The binder covers a largely hydrophobic surface of an SRPBCC family protein from Mycobacteriales, made up of one face of a helix, the neighbouring strands and nearby loops. The binder is a nanobody, numbered sequentially along its chain rather than by an antibody scheme. All structures and shifts in binding described here are computed, not measured.

Target sequence: MASTTVDTVIAAPRETVYRLFADRESISPYLPVQLKLVKPGTTEREGVGAQHHVGVGPVGVTEEITALVPGERMEYKIVKGAPVKRHVGIVTFADADGGTRVTYTMESEPSLPVPAKVLEAGLKVLITQFINGAKKAVR

Starting nanobody: QLQLVESGGGLVQAGGSLRLSCTASGSTQLMGWFRQGPGKEREFVAVIFTETGETYYVDSVKGRFTISRDNAKNTLYLQMNSLKSEDTAVYYCAAPIFFLNFKLYWGKGTRVTVSS

Every change is in the binder. Each mutant is made from and compared with the baseline, the best design so far, which is initially the starting nanobody.

Q: Binder F98 rests on target V33, V54, G55, G60 and V61. Does F98→S impair predicted binding?

A: Yes, predicted binding is impaired, and the baseline stays. The mutant has no reliable placement on the target. A small, polar serine probably cannot cover this valine and glycine surface as a flat ring does.

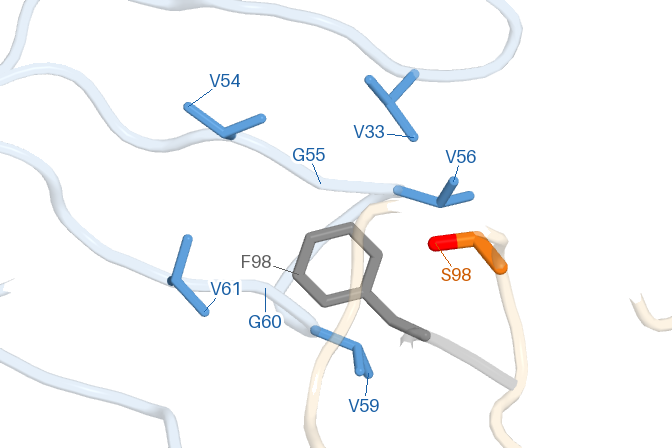
F98→S beside target V33, V54, G55, G60 and V61, with the old side chain gray, the new one orange and target residues blue. Each close-up shows one of several predicted models, with close polar atoms joined by dashes; a bond that most other predictions lack is treated as absent in the text.

Q: Binder F49 lies along the target helix at V118, A121, G122 and V125. Does F49→I improve or worsen modelled binding?

A: Neither; it looks neutral in the prediction and is not kept. Isoleucine retains only A121, while binder N101 gains a contact with target A82. The ring's full reach appears dispensable here.

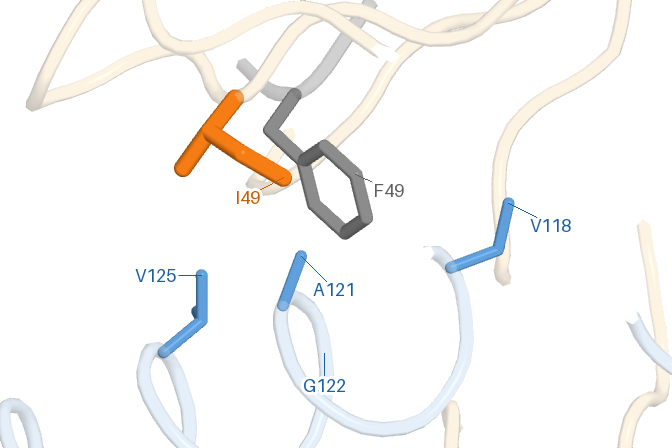
F49→I beside target V118, A121, G122 and V125.

Q: Binder V47 touches target V118, and binder Y56 touches K117, V118 and A121. How would predicted binding shift with V47→P + Y56→R?

A: It is expected to weaken, so neither change is kept. No dependable bound arrangement emerges. Proline may distort the nanobody's strand, and arginine may repel target K117, but their effects cannot be separated.

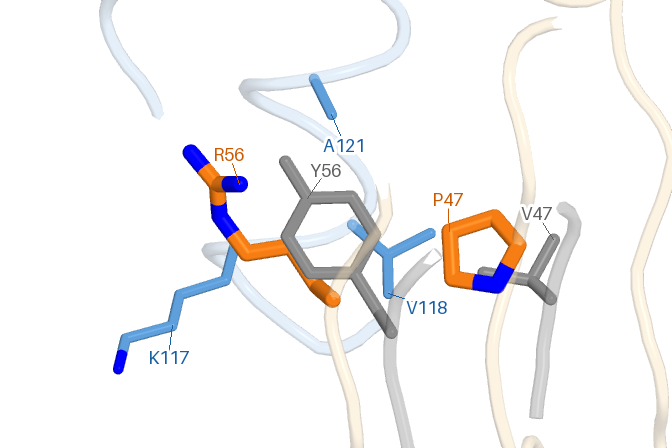
V47→P + Y56→R beside target K117, V118 and A121.

Q: Binder F102 sits against target P83, V84 and L112. After F102→G, does predicted binding go down?

A: No, predicted binding goes up, and this mutant becomes the baseline. Glycine only grazes P83 and L112, but binder N101 now meets target V59 and hydrogen-bonds to the backbone of G81. Less bulk and more flexibility may let the binder loop settle closer.

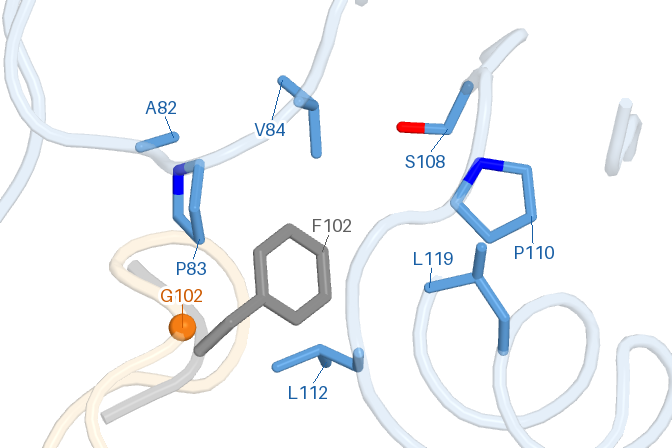
F102→G beside target P83, V84 and L112.

Q: Binder L100 contacts target I78, H87 and L126. Binder N101 touches target V59 and G60 and hydrogen-bonds to the backbones of G60 and G81. Does L100→A + N101→D impair computed binding?

A: Yes, computed binding is severely impaired, and the pair is dropped. The mutant cannot be placed with confidence. Lost hydrophobic bulk, the new charge or both could be responsible.

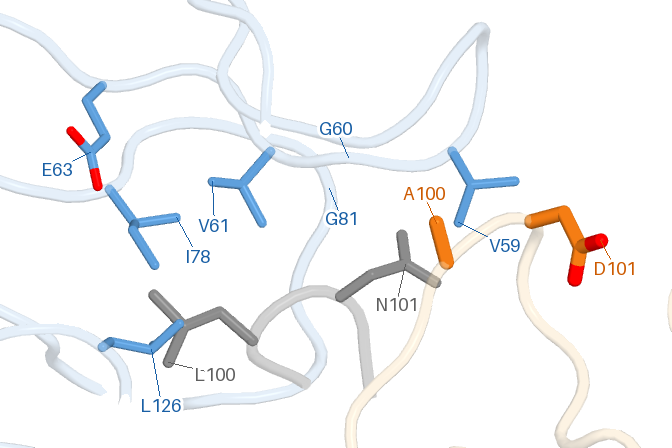
L100→A + N101→D laid onto the earlier design's pose, beside target V59, G60, I78, G81 and L126.

Q: Binder F49 covers target V118, A121, G122 and V125, while binder G102 brushes P83 and L112. Does F49→I + G102→Y improve or worsen predicted binding?

A: It worsens the prediction greatly, and the baseline stands. Isoleucine touches target A121 and V125, and tyrosine touches P83, P110 and V114. Binder E54 gains a salt bridge to target K124, but binder K62 nears the like-charged target K117. Binder V47 and Y56 lose target V118, and binder I97 loses target V56. Since F49→I alone is neutral in the starting design, the likelier cause is tyrosine's bulk displacing the binder.

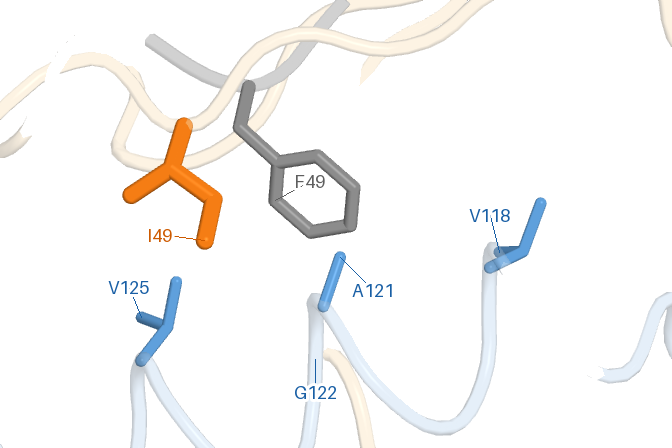
The F49→I change beside target V118, A121, G122 and V125.

Q: Binder I97 rests on target V56 and V59, and binder L100 on I78, H87 and L126. How would modelled binding shift with I97→V + L100→A?

A: It is predicted to weaken sharply, and the mutant is set aside. Its position on the target is uncertain. Shortening two hydrophobic side chains at once may leave the loop poorly supported, though neither can be blamed individually.

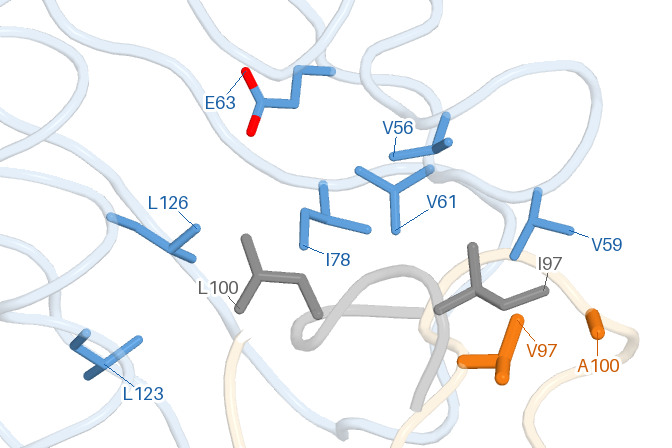
I97→V + L100→A laid onto the earlier design's pose, beside target V56, V59, I78 and L126.

Q: Binder N101 touches target V59 and hydrogen-bonds to the backbones of G60 and G81. After N101→D alone, does predicted binding fall?

A: Yes, predicted binding falls steeply, so asparagine stays. No trustworthy complex emerges. Aspartate is similar in size, but its side chain is negative and cannot donate hydrogen bonds, which probably suits the nearby backbone carbonyls poorly. This change could by itself account for the L100→A + N101→D result.

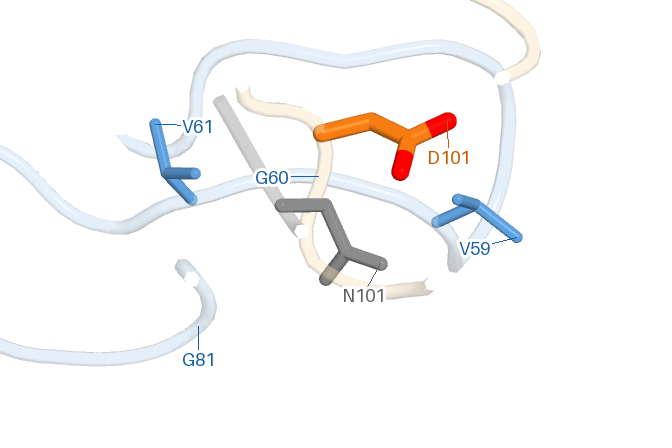
N101→D beside target V59, G60, V61 and G81.

Q: Binder I97 contacts target V56 and V59, and binder N101 bonds to the target backbone at G60 and G81. Does I97→V + N101→D impair modelled binding?

A: Yes, modelled binding is badly impaired, and both are discarded. Valine makes no lasting contact, and aspartate keeps only V59. Binder F99 gains target L123 and L126, and binder G102 forms a backbone hydrogen bond with target G81. However, binder F98 loses target V54 and V61, and binder L100 loses target I78. Aspartate is damaging alone, so valine's share is unclear.

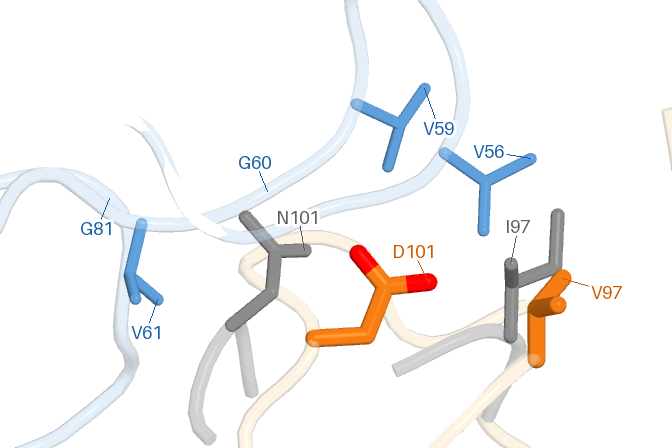
I97→V + N101→D beside target V56, V59, G60 and G81.

Q: Binder E51 hydrogen-bonds to target Q129, and binder F99 lies against L119 and G122. Does E51→Y + F99→M improve or worsen computed binding?

A: It makes computed binding much worse, and neither is kept. The bound arrangement is unresolved. Losing the glutamate's hydrogen bond could matter, as could swapping a rigid ring for a flexible chain.

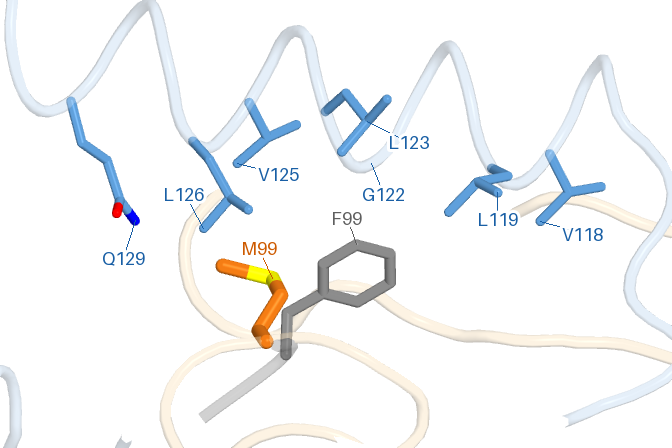
The F99→M change beside target L119, G122, L126 and Q129.

Q: Binder P96 has no stable contact with the target, while binder L100 touches I78, H87 and L126. How would predicted binding shift with P96→N + L100→A?

A: It is expected to strengthen, and both changes join G102 in the baseline. N96 also lacks a stable contact, and alanine only skims target V61, I78, H87 and L126. Binder F99 gains target L126, but binder N101 loses V59 and both backbone hydrogen bonds, and binder K62 approaches target K117. These contacts do not readily explain the gain. Replacing proline may let the loop rearrange around alanine, which fares poorly in its other pairings, but neither change is tested alone.

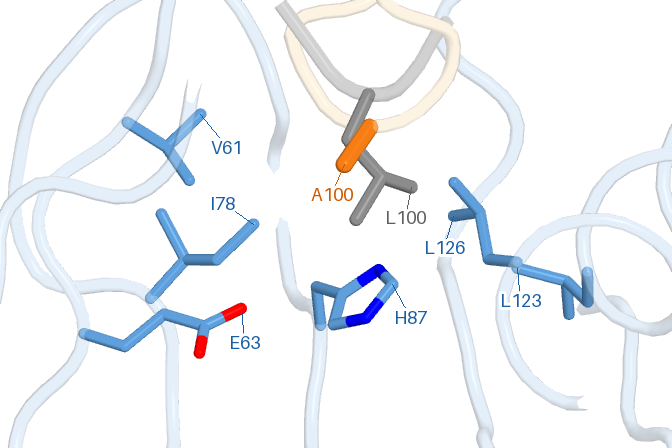
The L100→A change beside target V61, I78, H87 and L126.

Q: Binder K103 only just reaches target L112. After K103→S, does modelled binding drop?

A: Yes, modelled binding drops a long way, so lysine stays. The mutant finds no convincing position. So slight a contact does not explain the loss; lysine may help shape the binder loop.

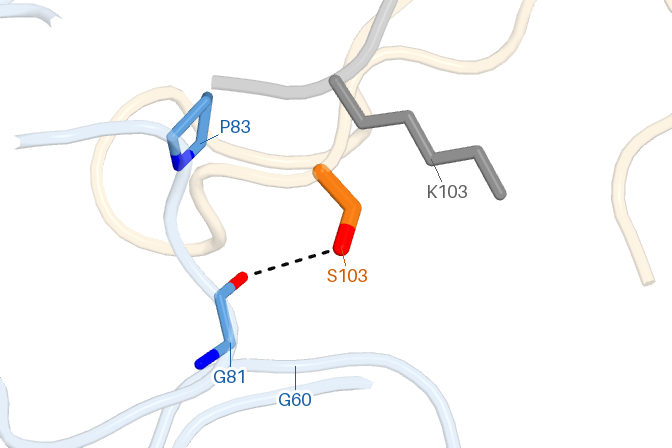
K103→S with target G60, G81 and P83.

Q: Given that same glancing contact between binder K103 and target L112, does K103→L impair predicted binding?

A: Yes, predicted binding is again heavily impaired, and the baseline holds. No reliable placement results. With both a small polar and a hydrophobic replacement faring poorly, lysine's charge or length may be what matters.

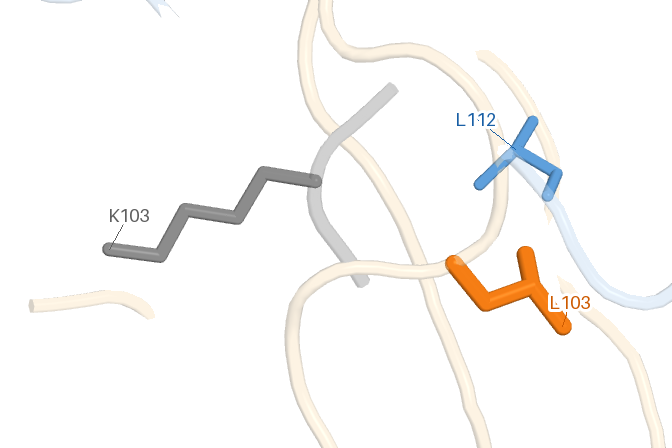
K103→L laid onto the earlier design's pose, beside target L112.

Q: Binder G102 grazes target S111 and L112, and binder L104 leans on L112 and P113. Does G102→S + L104→V improve or worsen modelled binding?

A: It worsens modelled binding greatly, and the pair is dropped. The complex is too uncertain to read. Serine may restrict a turn that glycine permits, or valine may fall short of the target loop.

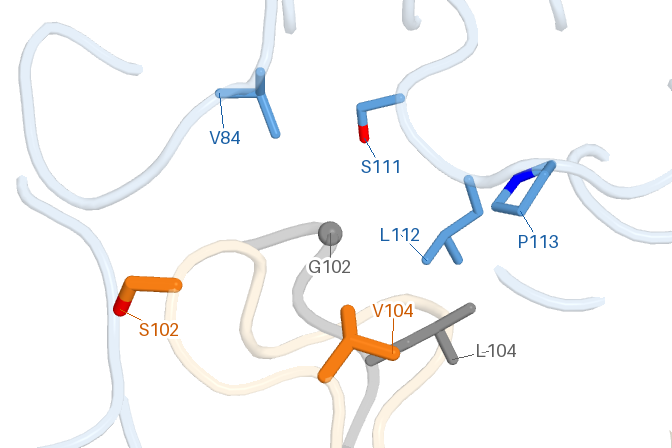
G102→S + L104→V laid onto the earlier design's pose, beside target S111, L112 and P113.

Q: Binder F99 now nestles against target L112, L119, G122 and L126. How would computed binding shift with F99→H?

A: It is predicted to weaken drastically, so phenylalanine remains. The mutant has no well-defined bound position. Histidine is probably too polar and too small for these leucine-rich surroundings.

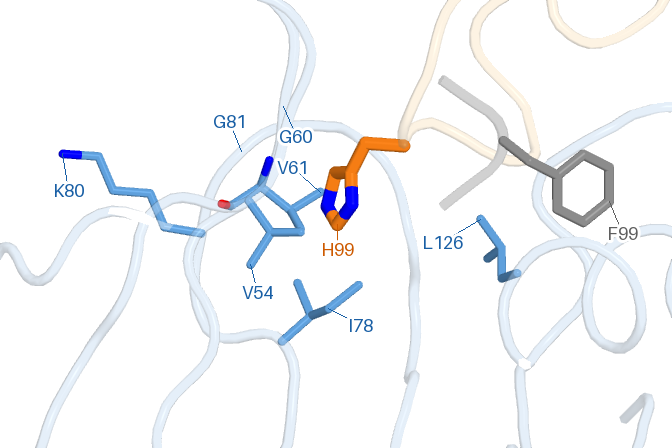
F99→H with target V54, V61, I78 and L126.

Q: Binder F98 covers target V33, V54, G55, G60 and V61, and binder F99 meets L112, L119, G122 and L126. After F98→K + F99→Y, does predicted binding decline?

A: Yes, predicted binding declines sharply, and the baseline is unchanged. No credible arrangement is found. Burying lysine's charge or tyrosine's hydroxyl against nonpolar surface is probably costly, though their shares are unknown.

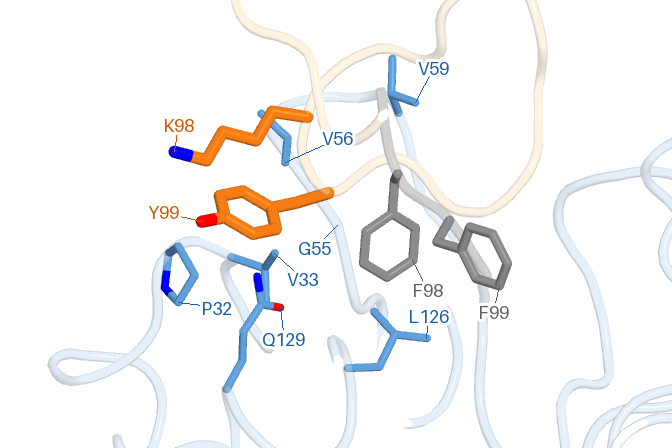
F98→K + F99→Y with target V33, G55, V56 and L126.

The best design overall carries P96→N + L100→A + F102→G. It is predicted to bind far better than the start, with a confidently modelled interface.

Final sequence: QLQLVESGGGLVQAGGSLRLSCTASGSTQLMGWFRQGPGKEREFVAVIFTETGETYYVDSVKGRFTISRDNAKNTLYLQMNSLKSEDTAVYYCAANIFFANGKLYWGKGTRVTVSS

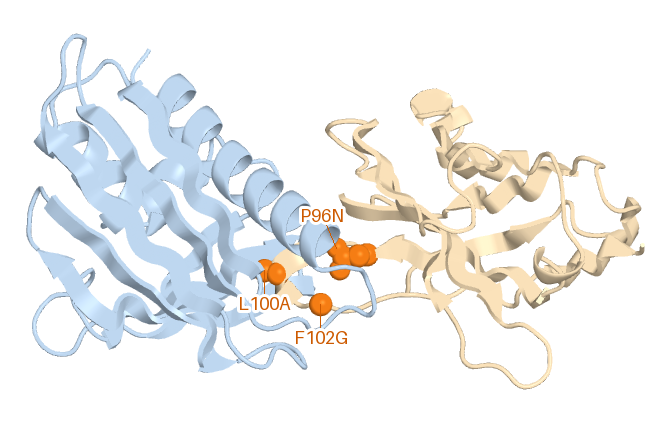
The final complex, with the target pale blue, the binder pale orange and side chains that differ from the start as orange spheres.

The predictions favor a binder with a hydrophobic centre: F98 over the target's valine and glycine patch, and F99 among its leucines. Binder V47, F49 and Y56 line the target helix, with isoleucine tolerated at 49 in the starting design, and binder E51 hydrogen-bonds to target Q129. Binder I97 covers target V59, while binder F34, F44 and L104 cover the target loop from L112 to P115.

Within the binder loop, the predictions favor glycine at 102, neutral asparagine at 101, lysine at 103, and alanine at 100 when paired with asparagine at 96. They disfavor polar or charged replacements at 98 and 99, a negative charge at 101, aromatic bulk at 102, and shortening 97 and 100 together.